Side-chain swaps in a minibinder against a SnoaL-like protein

Target, a SnoaL-like domain-containing protein from the Bacteroidota/Chlorobiota group: MRLFLCIITISLLSSMSFAQSTSVSDEIKAMILNDQKVANETNENLNNYSKAGALEFWSSGGLLNSVTNEVLVNRFDNLSLQAKHIEVISIAGGQAAVAMYYNEGSMKPQNAGSVDHYLTRITQVFVKEEGEWVIVAAHFSPVTGGSGTSQTSTDN

Starting design, a 68-residue minibinder: ETQEERIRRILEALLPIYEAKGDKEAVIRIEFALRVVDSVPEDEEVKVTIRLVNGKLRVKPYLLPKEN

Structure prediction before any mutation:
Amino acid sequence: MRLFLCIITISLLSSMSFAQSTSVSDEIKAMILNDQKVANETNENLNNYSKAGALEFWSSGGLLNSVTNEVLVNRFDNLSLQAKHIEVISIAGGQAAVAMYYNEGSMKPQNAGSVDHYLTRITQVFVKEEGEWVIVAAHFSPVTGGSGTSQTSTDN
Amino acid sequence: ETQEERIRRILEALLPIYEAKGDKEAVIRIEFALRVVDSVPEDEEVKVTIRLVNGKLRVKPYLLPKEN
């Protein structure tokens, strides 16, 4: 005997909101912006990874991390970040997307030192699972005065 | 009953159900949404979507500007 529970949407938009076609890019941008706003208000970040987990390089350095949706809320004493310049590439016929953007601001993680000027470049890869965009891969790198590939000359 | 009070009441009713099921992820998501409800700025309103898909509860909070 199966118990079917339909999707329950608690919020009814009382304004003139209605279902309208939204591009993958608009969906992903809205999600990134909302998730950061919610995190700033709660000083908590909740990740939403694929059922299979995700692979991430973190801006703190270190080796490749394998993460799962055994969900850990990351807590901060304060968190004030803004996602900026979000560009989205829709792939696989709209079943996946790549977002590239910057996250800038300040933070004090509960178990680490303050970062007064957090600035990272972010690549996140999303897939659509059961109507929801979830993360399968991410790369966070700080924007610093350090070196990347030596561009040994700029010929004048 | 305000929209925030209704959302809180629903989430608080769901919490013990998913605790009894031993669904740790659902519990974490419900608790996170409750904290968002408790942190809503004066100029914003909260919206929470709740979906049950293949026995998995999906809870996602949103903060929206209030309309004037």

The site combined a target helix bearing N34, D35, K37, V38, E41 and T42 with strand residues including E44, L46, N48 and E132. In the starting design, binder helix 2 lay across target V38, T42, E44 and L46, and binder strand 2 ran beside the target helix. Binder strand 1 reached target I7, I8 and E130. All structures were computer models, and every effect on binding was predicted from the modelled interface rather than measured.

Trial 1 applied I7V+I50T+R51F to the starting design and gave a large predicted loss. In binder strand 1, I50 had shared a backbone hydrogen bond with target I8, while R51 had rested against target I7 and hydrogen-bonded to the backbone of target E130. Binder I7, in helix 1, had no consistent contact. The variant could not be placed reliably. Phenylalanine cannot donate arginine's side-chain hydrogen bond, but any of the swaps could have contributed.

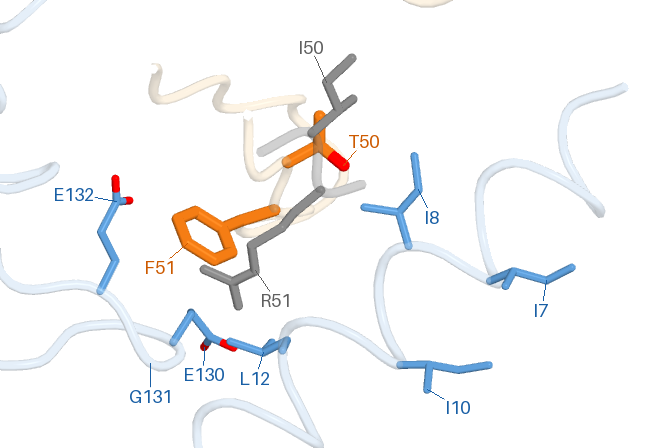
R51F and I50T near target I7, I8 and E130, with old side chains in gray, new ones in orange and target residues in blue. Throughout, dashed lines are the polar contacts of just the one model drawn; only those that persist from model to model count as bonds in the text.

In trial 2, I10S+P61N made a poorer predicted binder. Binder I10, in helix 1, had touched the target's own I10, and the small, polar serine lost that hydrophobic contact. Position 61 in strand 2 kept its backbone hydrogen bond to target N34. The lost packing was a plausible cause, though the swaps were not separated.

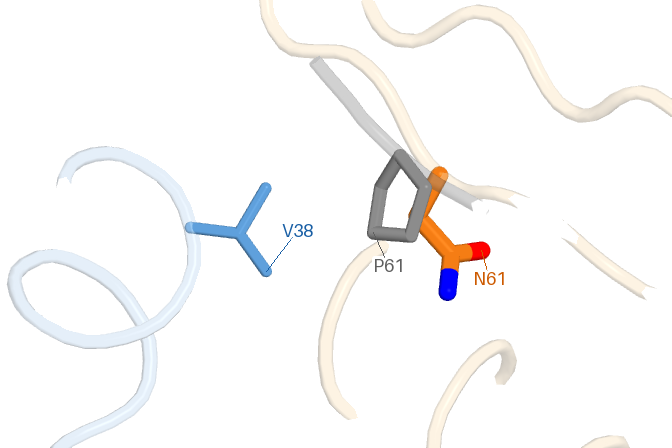
P61N beside target V38.

Trial 3, R35I+K56E, ranked far worse than the starting design. R35 in binder helix 2 had lain against target E44 and formed a salt bridge with it, despite the nearby positive charge of target R75. Binder K56, in strand 2, had no steady partner. No dependable binding arrangement emerged, perhaps because isoleucine could not pair with the glutamate, or because both swaps made the binder more negative against an acid-rich site.

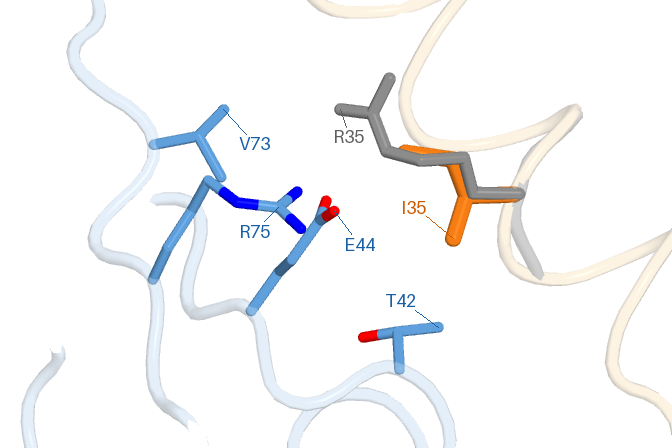
R35I overlaid on the earlier pose, near target T42, E44 and R75.

Trial 4 tested R35F alone, and the variant was much less likely to bind, by the model. Phenylalanine offered a broad packing surface but no charge to pair with target E44, and the binder's placement became uncertain. This suggested that bulk could not stand in for the salt bridge.

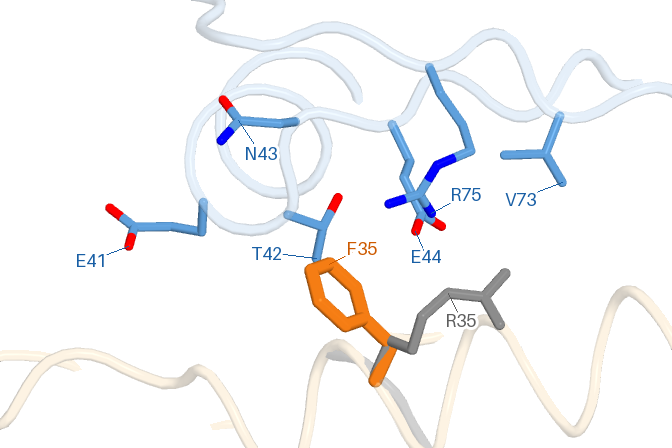
R35F overlaid on the earlier pose, among target T42, E44, V73 and R75.

Trial 5 introduced F32H and produced a predicted gain. In binder helix 2, F32 had touched target V38, E44 and L46, and histidine kept E44 and L46. The binder shifted, bringing its R29 against target V71 and its E25 against the similarly charged target E70. A smaller, polar ring may have better suited a spot bordered by both a carboxylate and a leucine. This variant became the best design so far.

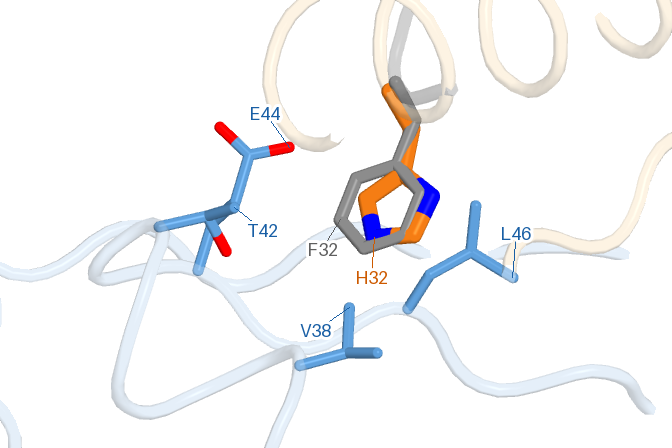
F32H with target V38, T42, E44 and L46.

Trial 6 added V40A to the F32H design and ranked worse. Neither residue at this binder loop position touched the target consistently. Elsewhere, binder V36 lost contact with target V38, and binder E25 moved away from target E70. The effect was presumably indirect, with valine perhaps supporting the end of helix 2.

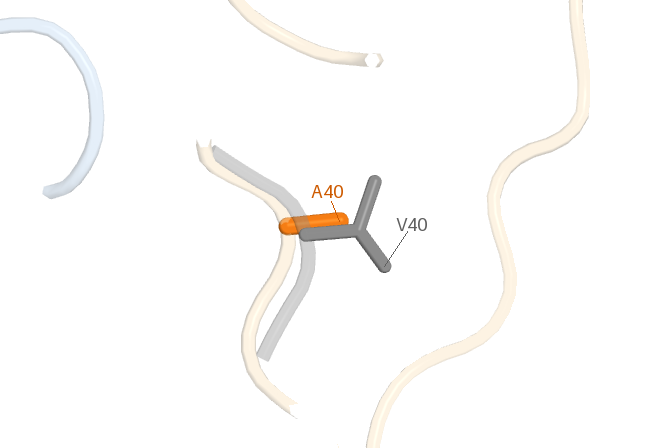
V40A, with the old binder overlaid on the new pose and no target residue close enough to draw.

With E25H+P41Y+L63R, trial 7 was predicted to bind far more weakly. Binder E25, in helix 2, had contacted target E70 and V71, and the binder's loop residue P41 had rested on target E41. In strand 2, binder L63 had nestled against target K37, V38 and E41. The variant had no convincing placement. Arginine beside K37 might have been repelled, but the combined swaps left the cause open.

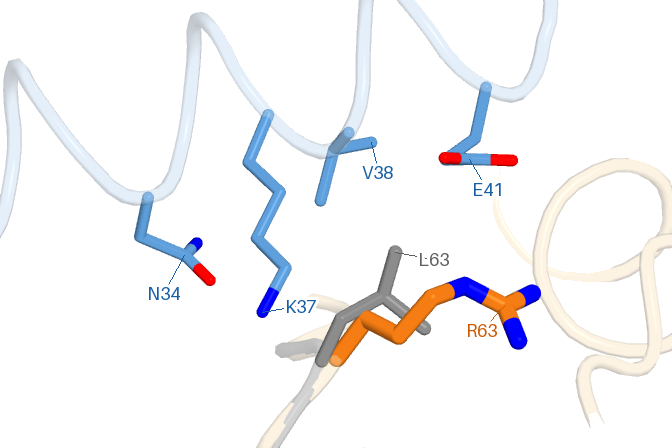
L63R overlaid on the earlier pose, near target N34, K37, V38 and E41.

Trial 8 combined I28L+R35L+P61I, for a large predicted loss. Binder I28, in helix 2, had touched target V71, R35 had paired with target E44, and the P61 backbone had hydrogen-bonded to target N34. The model could not position the variant with confidence. Removing the charge at position 35 was a likely contributor, given trial 4, although the other swaps may have added to it.

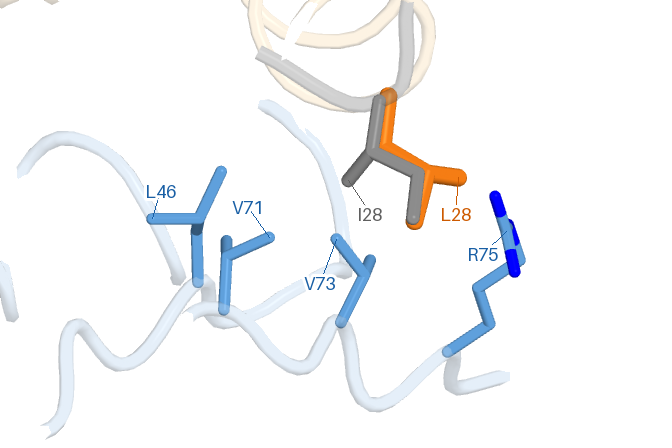
I28L overlaid on the earlier pose, near target L46, V71 and V73.

Trial 9 made K60R+Y62F in strand 2 and ranked far worse. Binder K60 had formed a salt bridge with target D35. Arginine kept it, added another to target E132 and touched target M31, while phenylalanine met target N34 as tyrosine had. The binder also shifted. These contacts did not explain the loss, and they showed that conservative swaps with added interactions could still fare poorly.

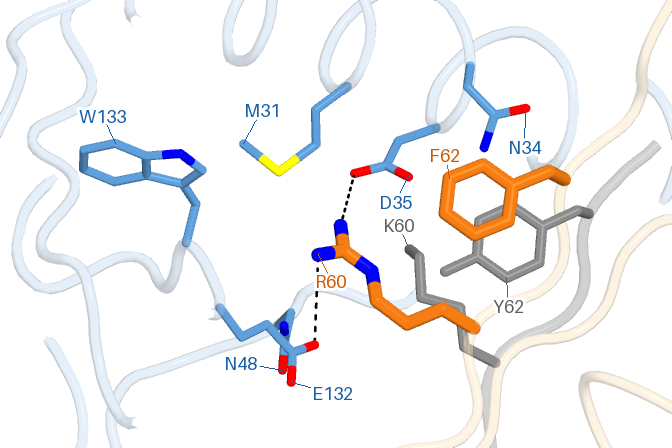
K60R and Y62F with target M31, N34, D35 and E132.

In trial 10, E25Q+K60R+L63Y gave a poorer predicted binder. Glutamine removed the charge repulsion with target E70 while still touching it and target V71, and tyrosine retained leucine's contacts. Binder R60, however, left target D35 for target E132, N48 and the W133 backbone, and binder P61 lost its backbone hydrogen bond to target N34. Disturbance along strand 2 may have outweighed any relief at position 25.

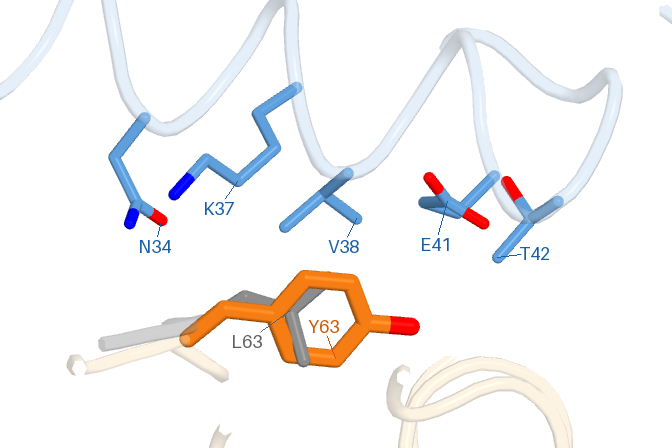
L63Y near target N34, K37, V38 and E41, with the old binder overlaid on the new pose.

Trial 11, the single swap V36P, was much less likely to bind, by the model. Binder V36 had sat against target V38 and T42, and no reliable complex was found with proline. Proline lacks the amide hydrogen needed for helical hydrogen bonding, so it probably distorted helix 2 next to binder R35.

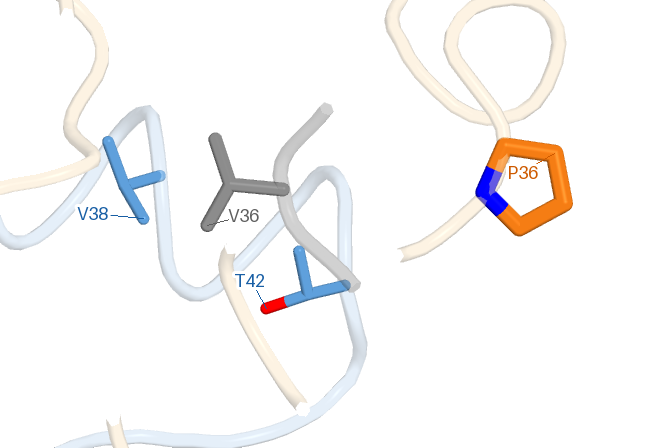
V36P overlaid on the earlier pose, beside target V38 and T42.

Trial 12 combined S39K+E44D+K47L and yielded a better predicted binder. In helix 2, binder S39 had touched target E41, whereas the longer lysine lay against target T42. In strand 1, binder D44 preserved the salt bridge to target K37, and position 47 had no regular contact before or after. A lysine near this acidic stretch may have helped, but no swap could be credited alone. All three joined F32H in the best design so far.

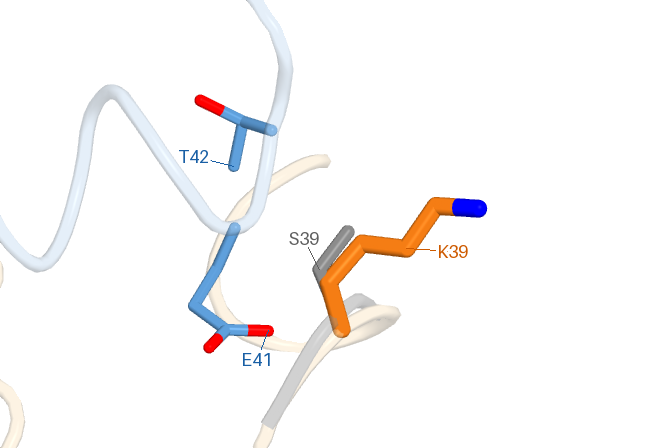
S39K near target E41 and T42, with the old binder overlaid on the new pose.

Trial 13, E67A, left the prediction essentially unchanged. This loop position near the binder's C terminus had no lasting target contact as either glutamate or alanine, consistent with its lying outside the interface. The swap was not kept.

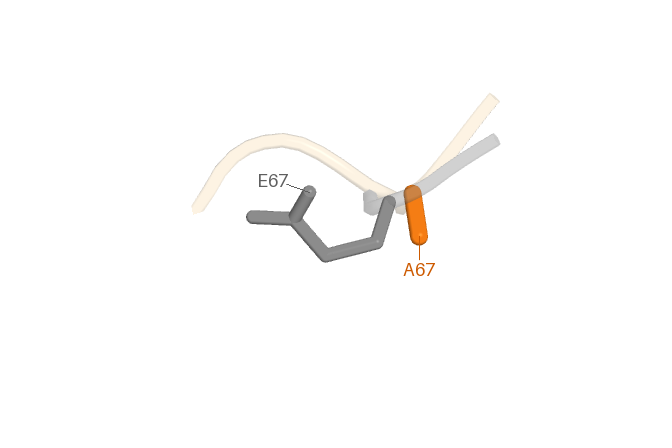
E67A, with no target residue close enough to draw.

Trial 14 shortened two helix 2 side chains through E25D+V36A and was predicted to bind more tightly. Aspartate still touched target V71 and remained near the negative charge of target E70, but no longer pressed against that residue. Alanine only grazed target V38 and T42, where valine had packed. Meanwhile binder H32 gained a hydrogen bond to target E44, and binder R35 replaced K39 against target T42. The smaller side chains may together have let the helix settle more favorably. Both were carried forward in the best design so far.

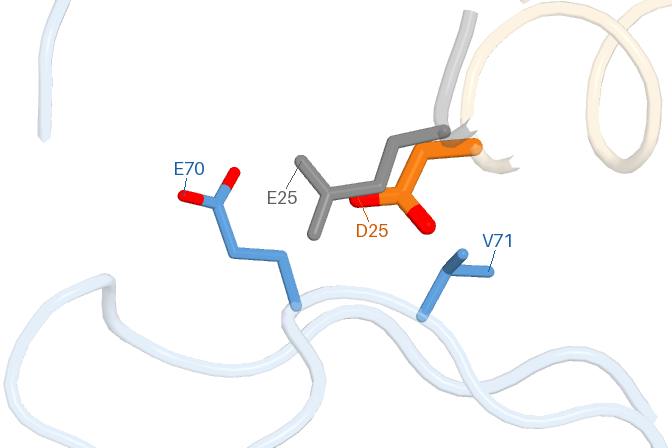
E25D beside target E70 and V71.

In trial 15, R29M+R51Q ranked about the same and was not adopted. Methionine in helix 2 kept contact with target V71 but lost the hydrogen bond to target N48. Glutamine in strand 1 gave up a hydrogen bond to the target E130 backbone and a salt bridge to target E132. The binder shifted, and its H32 reached target T42. Either the lost polar contacts contributed little, or the rearrangement offset them.

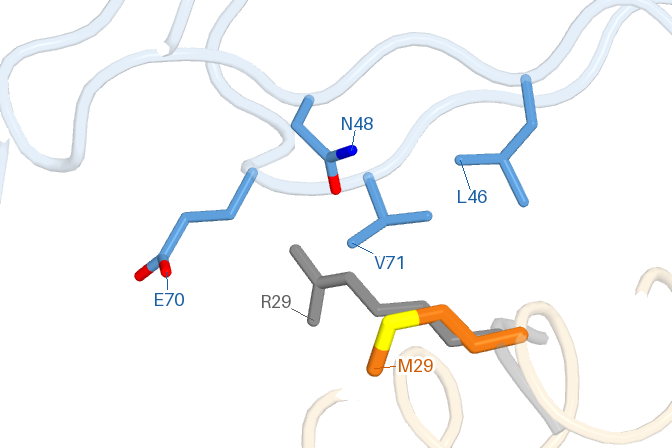
R29M with target L46, N48, E70 and V71.

Trial 16 tested R35K, with neither a clear predicted gain nor a loss. Lysine reproduced arginine's packing against target T42 and E44 and its salt bridge to E44, still close to target R75. A positive charge on a long side chain therefore seemed to matter more than arginine's particular shape. The best design so far retained R35.

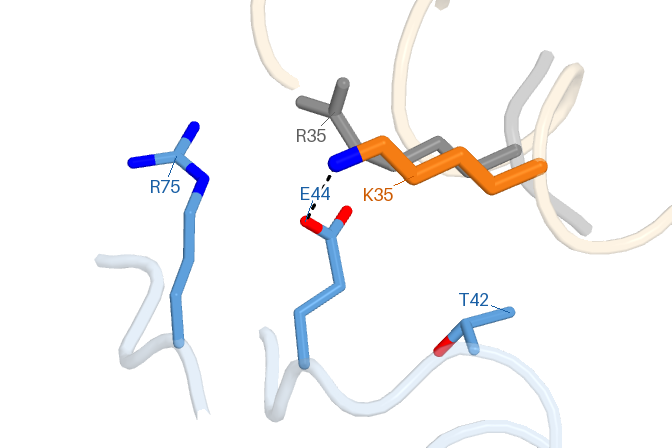
R35K with target T42, E44 and R75.

Trial 17, K60N, was predicted to bind more weakly. The short, neutral asparagine lost the salt bridge to target D35 and only brushed target E132. Binder K56 and R58, also in strand 2, lost their salt bridges to target E70. Binder D25 moved away from E70 and gained a hydrogen bond to the target V71 backbone, apparently too little to compensate. Lysine may thus have helped hold the whole strand near its acidic partners.

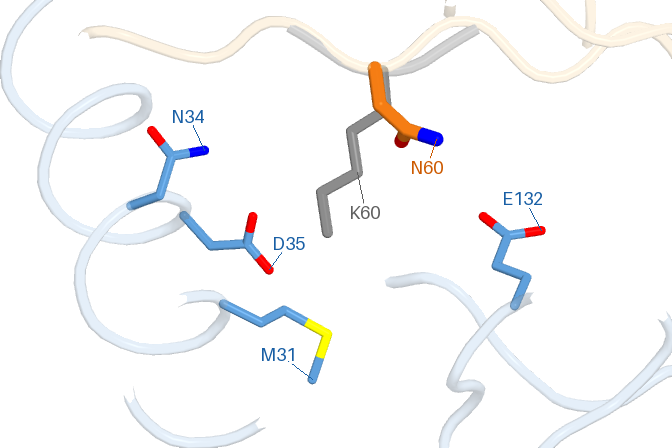
K60N among target M31, N34, D35 and E132.

Trial 18 applied R29Y+I50V+V53G and gave a far poorer predicted binder. Binder R29 had contacted target N48 and V71. In strand 1, binder I50 had only skimmed target I7 and I8, and V53 had rested on target E130. The variant's position on the target was uncertain. Tyrosine may have fitted poorly, or glycine may have loosened the strand, but neither was tested alone.

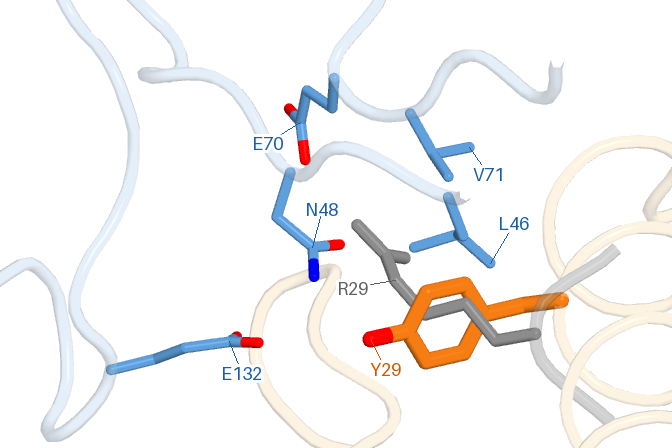
R29Y overlaid on the earlier pose, near target L46, N48, E70 and V71.

Trial 19 reversed a charge with R35E, and the predicted loss was large. The swap put a carboxylate where arginine had paired with target E44, and no trustworthy placement resulted. Target R75 might in principle have attracted the glutamate, but the result suggested that target E44 set the charge preference here.

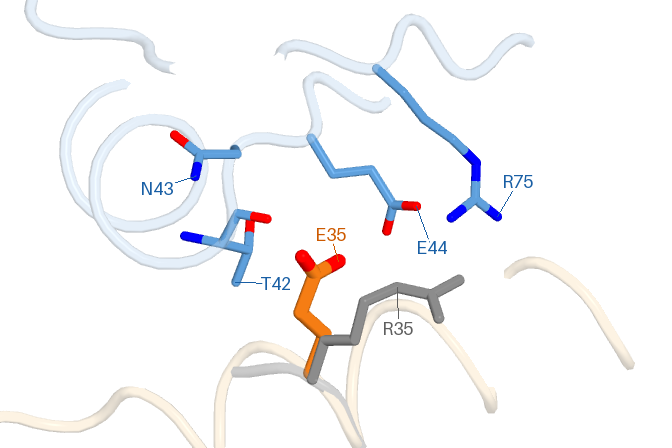
R35E overlaid on the earlier pose, near target T42, E44 and R75.

The best design overall came from trial 14 and carried E25D+F32H+V36A+S39K+E44D+K47L. It ranked far better than the starting design, and its interface was predicted with confidence.

Final design: ETQEERIRRILEALLPIYEAKGDKDAVIRIEHALRAVDKVPEDDEVLVTIRLVNGKLRVKPYLLPKEN

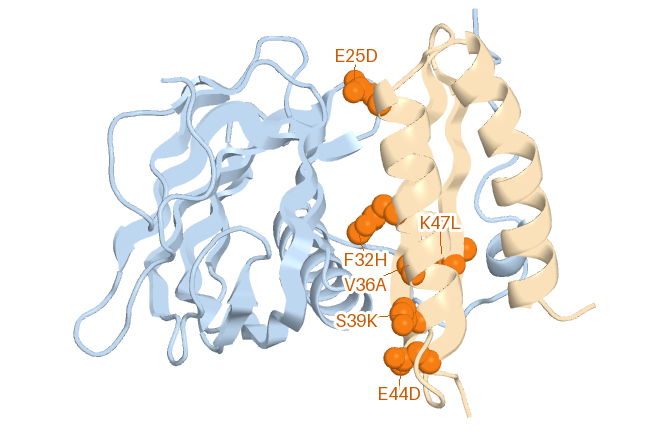
The whole final complex, with the target in pale blue, the binder in pale orange and side chains that differ from the start as orange spheres.

The predictions favored a binder that met this target through helix 2 and strand 2. The clearest preference was for a long, positive side chain, arginine or lysine, at binder position 35, opposite target E44. Histidine was preferred to phenylalanine at position 32, where it could both touch target L46 and hydrogen-bond to target E44. The short pair D25 and A36 was favored jointly, as was the group K39, D44 and L47, which kept a binder acid opposite target K37. On strand 2, lysine at position 60, paired with target D35, fared best. Binder K56 and R58 met the acidic target E70, with R58 also reaching E132, while the backbones of binder P61 and L63 hydrogen-bonded to target N34 and the leucine lay against the target helix. These latter contacts were not tested individually.

The predictions disfavored hydrophobic or acidic residues at binder position 35, proline at 36, alanine in place of V40 and asparagine at 60. Both combinations containing K60R also ranked lower. Alanine at position 67 and the pair R29M+R51Q were tolerated without benefit. Overall, the models favored an intact helix 2 and well-placed positive charges facing the target's acids.